User: The target is a bacterial nuclear transport factor 2 family protein.

Target sequence: MILRDWVNSLFAAIDRQDAAAFAAFLAEDARFAFGNLPAVAGRDAIREFVAGFFASIRAVSHSVPDAWQSGDALTCRGEVTYTRHDGSTLTVPFANVLLMAGDRVRDYRIYADTSALYAAQ

Starting minibinder sequence: NYDNLSLFQTYSEWFYARQELKERRRRLAEARETGALSEQSAEDAARIPELIVEIRALRRVYRRQRREAAAQ

The predicted pose of the binder on its target:
């Protein structure tokens, strides 16, 4: 599989706010960590959590210029732009470290400071 | 007082409270079935009704905030 195509597919699911399509990238027993929030365990719980995050914003858009894989670790970085329900935006840098189990993600870690997302509301 | 939270903060509090309730219920039920009651079992039993009250309050605030966001 071409790494760029896989990454593009992942972020396309996220950017269309499709929690079910996002969850399909995960192992059944995956763990998910969004910034400093406690980890969420299990594909179904992660899908629910992520759906709630999508509902809290109007839109999300990723620019992911850099991605690489070393063994089971897939890392990508770029910028994410959130559109709040009032139409205002926040753009922050992000990095993901994804630990793979076959073609699924078993550990999905998001490194981003989204504290300003709430401060502007 | 949950009224100071953003929509996502309210959602997060509600989500994690439900995950905690699920885990405490699972753990307590297992201890009762196996007869392996402990100090943890007492803490779980005491915390469960508090979590239920908290979850109800959070859900009410979250649903209101969702309606307000949809009106924007």
């Amino acid at each position: 599989m071409i790494l760029r195509d896989w990454v593009n597919s992942l972020f396309a699911a996220i950017d269309r706010q499709d929690a079910a399509a996002f969850a399909a990238f995960l192992a059944e027993d995956a763990r998910f960590a969004f910034g400093n929030l406690p980890a969420v365990a299990g594909r179904d719980a992660i899908r629910e959590f992520v759906a709630g995050f999508f509902a809290s914003i109007r839109a999300v858009s990723h620019s992911v210029p850099d991605a690489w894989q070393s063994g089971d670790a897939l890392t990508c970085r770029g910028e994410v732009t959130y559109t709040r329900h009032d139409g205002s935006t926040l753009t922050v840098p992000f990095a993901n470290v994804l630990l793979m189990a076959g073609d699924r993600v078993r550990d999905y870690r998001i490194y981003a400071d989204t504290s300003a997302l709430y401060a502007a509301q | 007082n949950y009224d100071n939270l953003s929509l996502f903060q309210t959602y997060s509090e509600w989500f994690y409270a439900r995950q905690e309730l699920k885990e405490r219920r699972r753990r307590l039920a297992e201890a009762r079935e196996t007869g392996a009651l402990s100090e943890q079992s007492a803490e779980d039993a005491a915390r469960i009704p508090e979590l239920i009250v908290e979850i109800r309050a959070l859900r009410r605030v979250y649903r209101r905030q969702r309606r307000e966001a949809a009106a924007q």

Reply: All structures and binding effects here are computed predictions, not experimental measurements.

User: What does Tyr11Ile/Tyr16Ile do to the starting binder?

Reply: It ranks far worse, so the start remains the reference. Binder Tyr11 and Tyr16 both pack against target Phe49 and hydrogen-bond to the target backbone, at Glu48 and Pro38 respectively. Isoleucine has neither ring nor hydroxyl, which may be why the variant cannot be placed reliably.

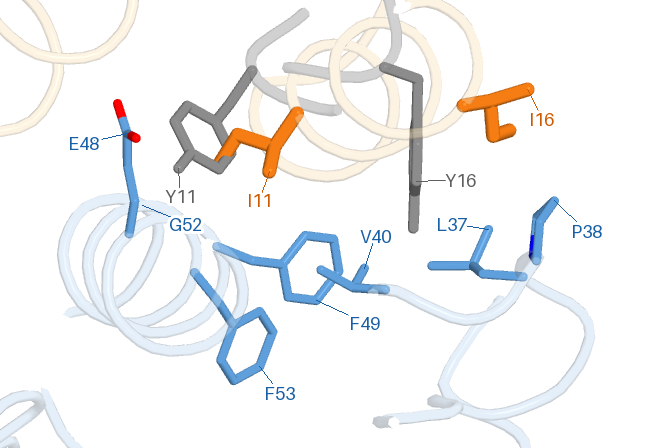
Tyr11Ile/Tyr16Ile, with old side chains gray, new ones orange and target residues, including Pro38, Glu48 and Phe49, blue. Here and below, any dashes link polar atoms that lie close in one sampled model; only those that persist from model to model count as bonds in the text.

User: And Ser6Ala/Tyr11His?

Reply: This variant is predicted to bind worse. Histidine still touches target Phe49 and Gly52 but loses the Glu48 backbone bond, while alanine gives up serine's contact with target Tyr118. The binder also shifts, and either mutation could be responsible.

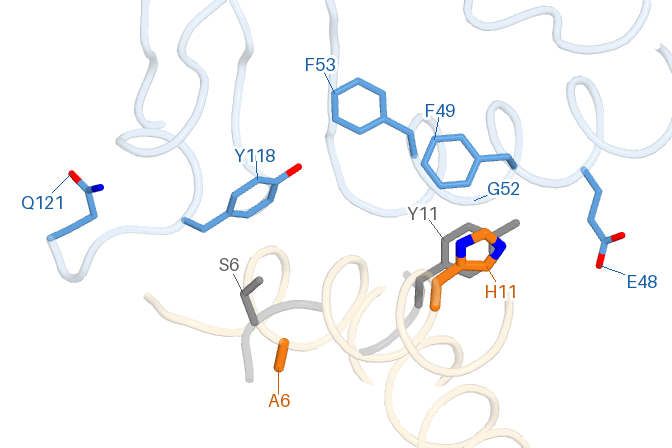
Ser6Ala/Tyr11His beside target Glu48, Phe49, Gly52 and Tyr118.

User: How does Phe8Leu fare?

Reply: It ranks better and becomes the reference. Leucine keeps target Phe53, Ser56 and Tyr118, gives up Phe34, Leu37 and Phe49, and adds Leu117. Binder Ser6 and Tyr11 gain hydrogen bonds to the backbone of target Tyr118 and Phe49, suggesting that the smaller hydrophobic side chain lets the first helix settle more snugly.

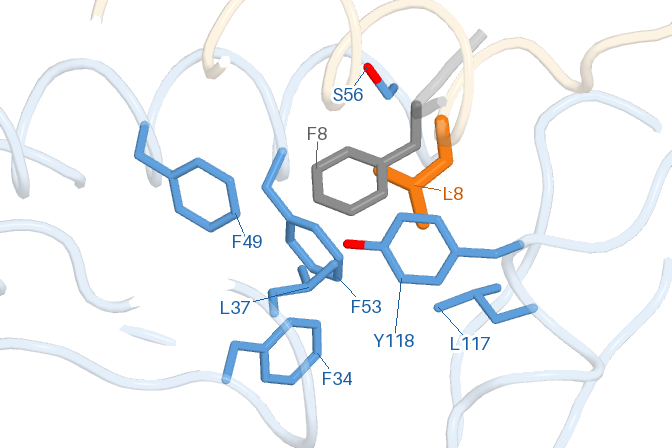
Phe8Leu among target Phe53, Ser56, Leu117 and Tyr118.

User: What about Asn4Pro/Tyr11Trp/Ser12Ile?

Reply: The variant is predicted to bind more tightly, and all three mutations carry forward. In the binder's opening loop, Asn4 only grazes the target, whereas proline rests against target Arg84 and Asp86. Tryptophan covers target Glu48, Phe49 and Gly52, keeping the Phe49 backbone bond. Isoleucine meets target Leu37 and Tyr118, which serine hardly reaches. More buried nonpolar surface plausibly helps, though no single mutation can be credited.

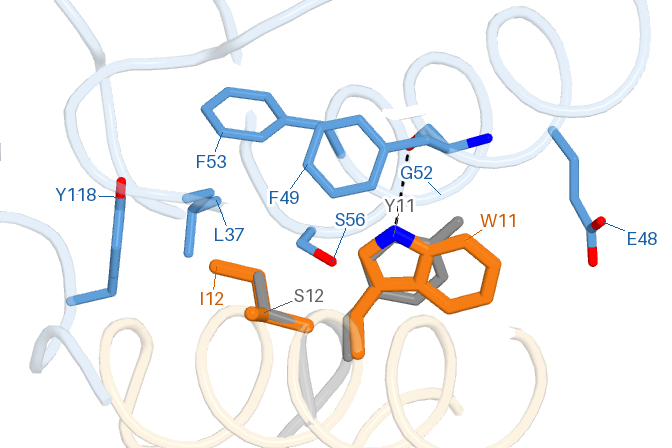
Tyr11Trp and Ser12Ile with target Leu37, Glu48, Phe49 and Tyr118.

User: What happens with Ala36Gly?

Reply: It ranks about the same, and the reference stands. Neither residue makes lasting target contact from this binder loop.

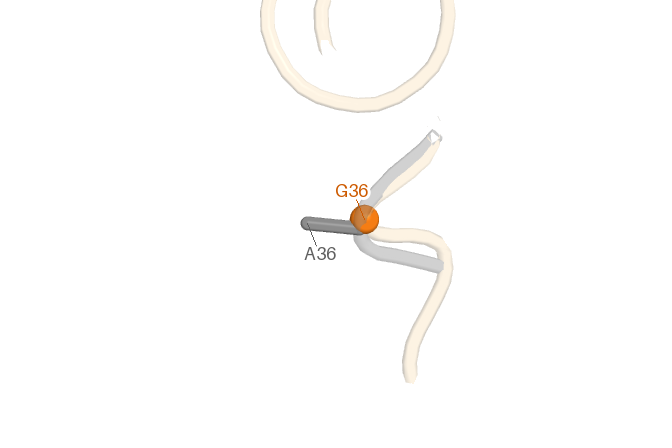
Ala36Gly, with no target residue near enough to draw.

User: And Leu5Tyr/Leu7Ile/Gln9Val?

Reply: This is expected to be a far weaker binder. Where binder Leu5 touches target Leu117, tyrosine spreads further and hydrogen-bonds to target Arg84 and Gln121. Isoleucine stays on target Ser56, and valine trades glutamine's backbone bond with target Ala119 for contact with Tyr118. These contacts don't explain so large a drop, though two beta-branched residues may strain the helix.

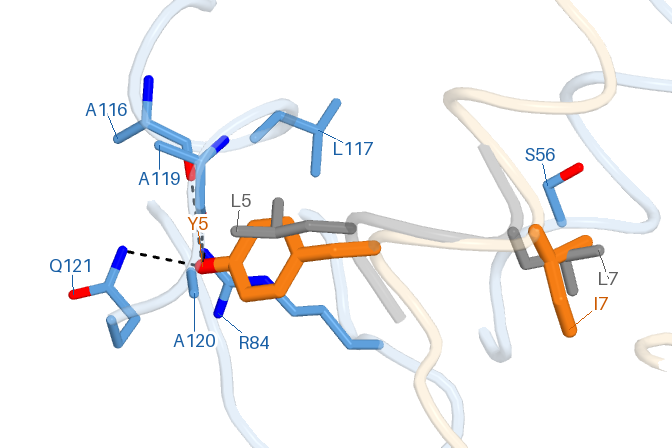
Leu5Tyr and Leu7Ile near target Ser56, Arg84, Leu117 and Gln121.

User: How does Glu13Arg/Phe15Leu compare?

Reply: It ranks far worse, with no dependable binding arrangement. In the reference, binder Glu13 merely brushes target Gln121, while Phe15 lies against target Val40, Glu48 and Phe49. Losing that ring seems the likelier cause, but this pair cannot separate the two.

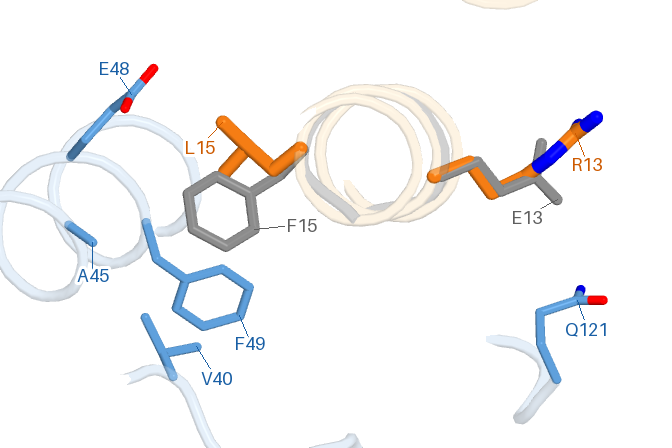
Glu13Arg/Phe15Leu laid onto the reference pose, with target Val40, Glu48, Phe49 and Gln121.

User: What does Leu7Phe do?

Reply: It is predicted to bind far more weakly. Phenylalanine keeps leucine's contact with target Ser56 and reaches His85, but binder Ala69 loses that histidine, and binder Trp11 loses its bond to the target Phe49 backbone. The bulkier ring may disturb the surrounding fit.

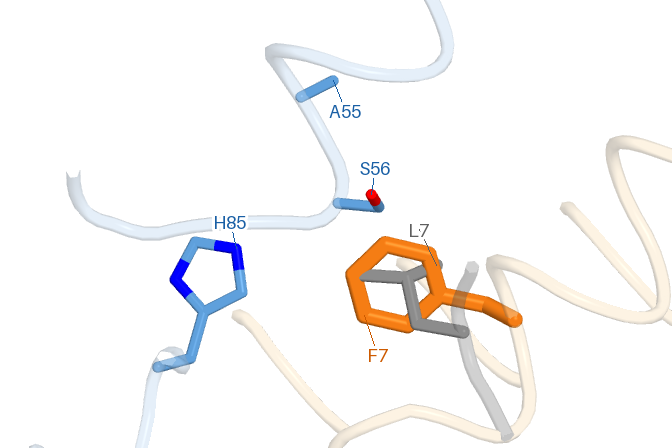
Leu7Phe beside target Ala55, Ser56 and His85.

User: What about Gln9Leu/Tyr16Phe/Arg18Trp?

Reply: The variant ranks far worse, and its placement is uncertain. Each mutation removes a polar group: binder Gln9 and Tyr16 hydrogen-bond to the backbone of target Ala119 and Pro38, and binder Arg18 forms a salt bridge with target Glu48. Hydrophobic replacements probably cannot make up for these links.

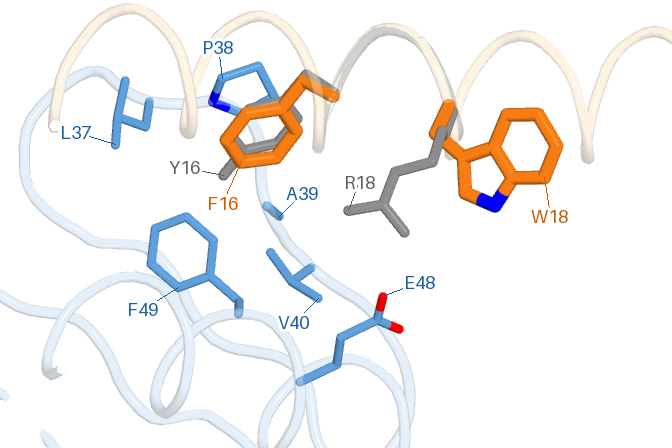
Tyr16Phe and Arg18Trp with target Pro38, Val40, Glu48 and Phe49.

User: And Tyr16Phe/Tyr62Leu?

Reply: A far weaker binder is expected. Phenylalanine retains the packing against target Leu37, Pro38, Val40 and Phe49 but has no hydroxyl for the Pro38 backbone. On the binder's second helix, Leu62 loses tyrosine's faint contact with target Gly52 and Ala55. The binder moves, and its Tyr2 and Pro4 lose their contacts. The missing hydrogen bond is a plausible cause, though Tyr62Leu may contribute.

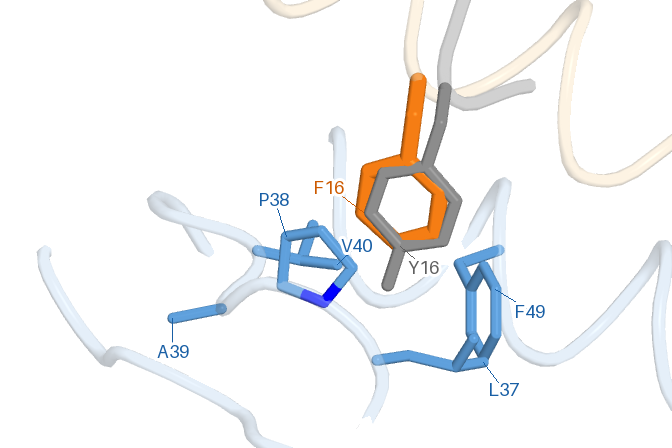
Tyr16Phe against target Leu37, Pro38, Val40 and Phe49.

User: How does Leu5Gly/Gln9Arg fare?

Reply: It is predicted to bind better and becomes the reference. Glycine gives up most of leucine's contact with target Leu117. Arginine hydrogen-bonds to the backbone of target Tyr118 instead of Ala119 and lies along Tyr118 and Ala120, while binder Tyr2 gains target Asp86. Arginine's reach, reduced bulk at position 5, or both may suit this end of the target chain.

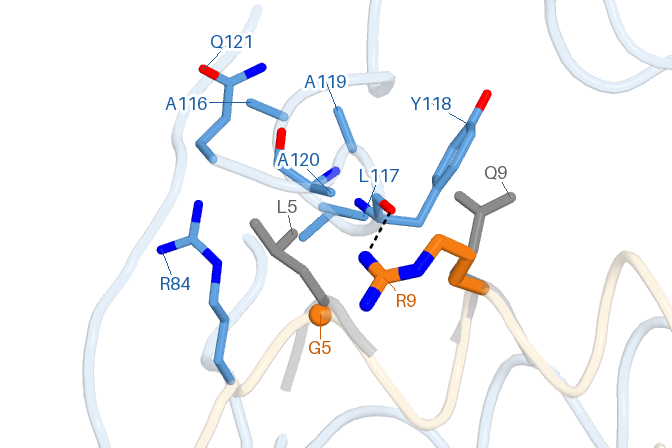
Leu5Gly/Gln9Arg near target Leu117, Tyr118, Ala119 and Ala120.

User: What happens with Phe15Tyr?

Reply: The ranking is essentially unchanged, so the reference keeps Phe15. Tyrosine preserves the ring's contacts with target Val40, Glu48 and Phe49 and hydrogen-bonds to the Ala45 backbone. That bond may only repay the cost of taking the hydroxyl out of water.

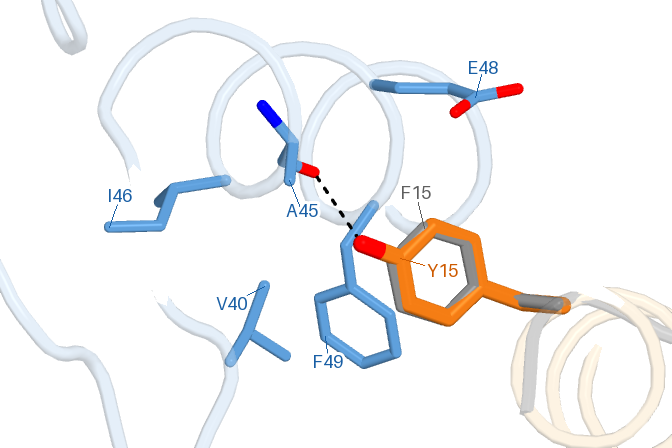
Phe15Tyr with target Val40, Ala45, Glu48 and Phe49.

User: And Leu7Met/Trp11Phe?

Reply: This pair is predicted to bind far worse. Methionine touches target Ser56 as leucine does. Phenylalanine keeps target Phe49 and Gly52 and adds Phe53, but loses Glu48 and, lacking the indole NH, the Phe49 backbone bond. That points toward position 11 without clearing methionine.

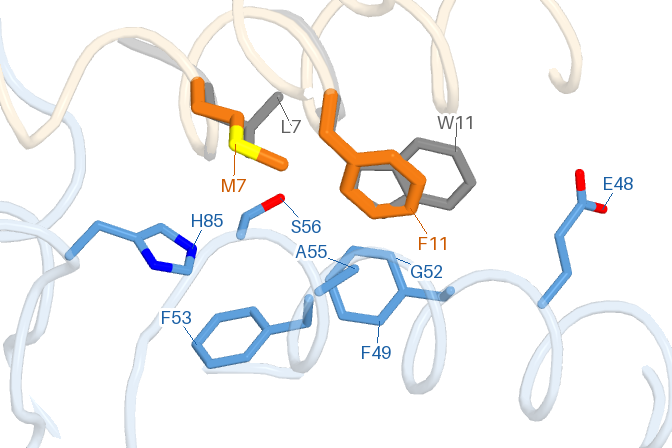
Leu7Met/Trp11Phe beside target Glu48, Phe49, Gly52 and Ser56.

User: How does Pro4Ile/Leu7Phe/Tyr16His compare?

Reply: It ranks far worse, and no trustworthy pose emerges. It replaces the proline on target Arg84 and Asp86, the leucine on target Ser56 and the tyrosine bonded to target Pro38. Histidine may be too short for that bond, but Leu7Phe alone is very costly in an earlier reference and could suffice.

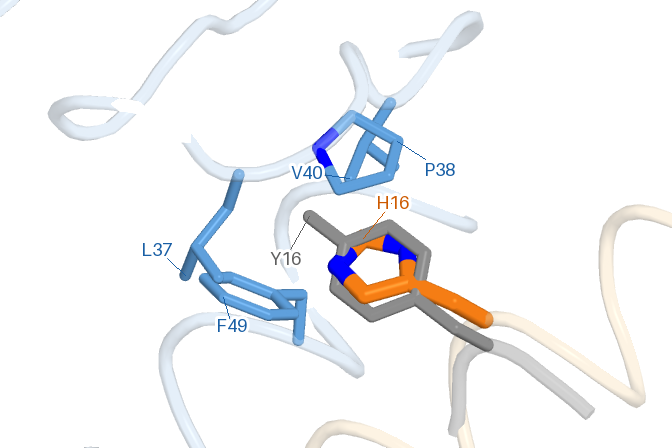
Tyr16His near target Leu37, Pro38, Val40 and Phe49.

User: What about Arg18His/Gln19Trp?

Reply: The variant is predicted to bind more weakly. Histidine, shorter and mostly neutral, loses arginine's salt bridge with target Glu48. Tryptophan rests on target Ala41 and Ala45, where glutamine only skims Ala45, but this apparently does not compensate.

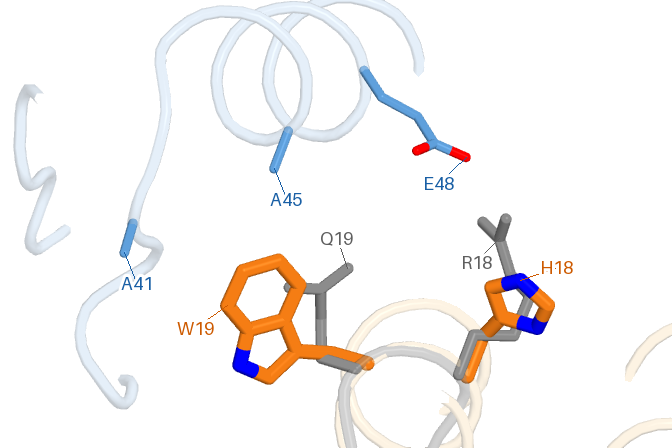
Arg18His/Gln19Trp with target Ala41, Ala45 and Glu48.

User: What does Phe15Leu do alone?

Reply: It ranks far worse, leaving no reliable placement on the target. Phenylalanine covers target Val40, Ala45, Glu48 and Phe49. Since tyrosine is tolerated here, this patch seems to need a broad aromatic ring rather than hydrophobicity alone.

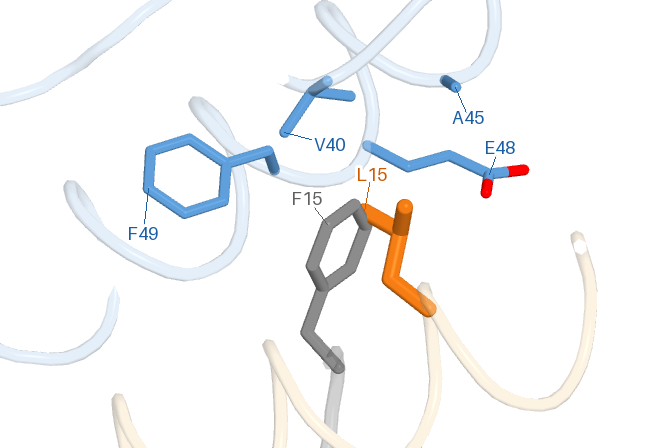
Phe15Leu beside target Val40, Ala45, Glu48 and Phe49.

User: And Leu7Gln/Phe15Met?

Reply: It is expected to be a far weaker binder, and its pose is unresolved. Glutamine puts a polar group where leucine meets target Ser56, and flexible methionine replaces the ring on target Val40 and Phe49. This fits an aromatic requirement at binder position 15, although either mutation may contribute.

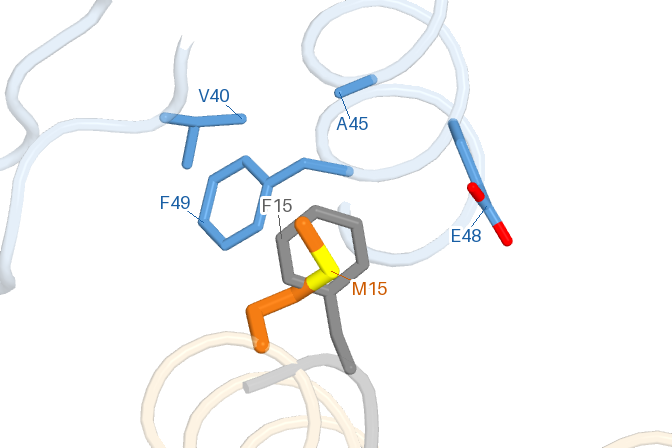
Phe15Met among target Val40, Ala45, Glu48 and Phe49.

User: Which design is best overall, and what does this target want?

Reply: The best carries Asn4Pro/Leu5Gly/Phe8Leu/Gln9Arg/Tyr11Trp/Ser12Ile. It ranks far better than the start, with a confidently predicted interface.

Final sequence: NYDPGSLLRTWIEWFYARQELKERRRRLAEARETGALSEQSAEDAARIPELIVEIRALRRVYRRQRREAAAQ

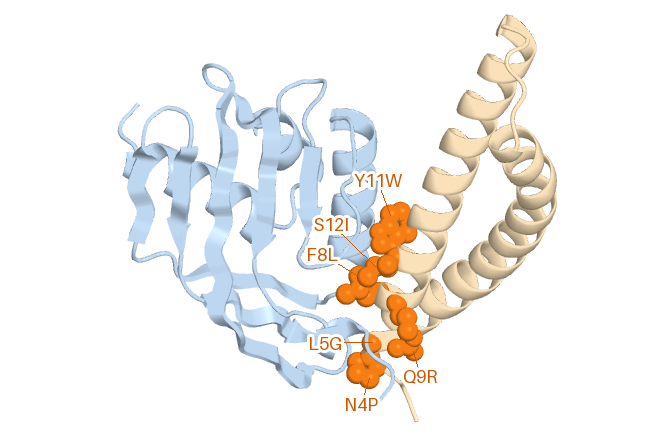
The final complex, with the target pale blue, the binder pale orange and side chains that differ from the start as orange spheres.

The predictions favor an interface carried by the binder's first helix, with three aromatics around target Phe49: tryptophan at 11, phenylalanine or tyrosine at 15, and tyrosine at 16. Those at 11 and 16 also hydrogen-bond to the target backbone. Beside them, the favored aliphatic residues are Leu7 on target Ser56, Leu8 on target Phe53 and Leu117, and Ile12 on target Leu37 and Tyr118. At the edges, binder Arg18 pairs with target Glu48, binder Arg9 bonds to the target Tyr118 backbone, and binder Pro4 rests on target Arg84 and Asp86. Of the retained mutations, only Phe8Leu shows its benefit in isolation.

The predictions disfavor phenylalanine at 7 or 8 and leucine at 15. Less directly, combined mutations argue against removing the hydrogen-bond donors at 11 and 16 or the positive charge at 18.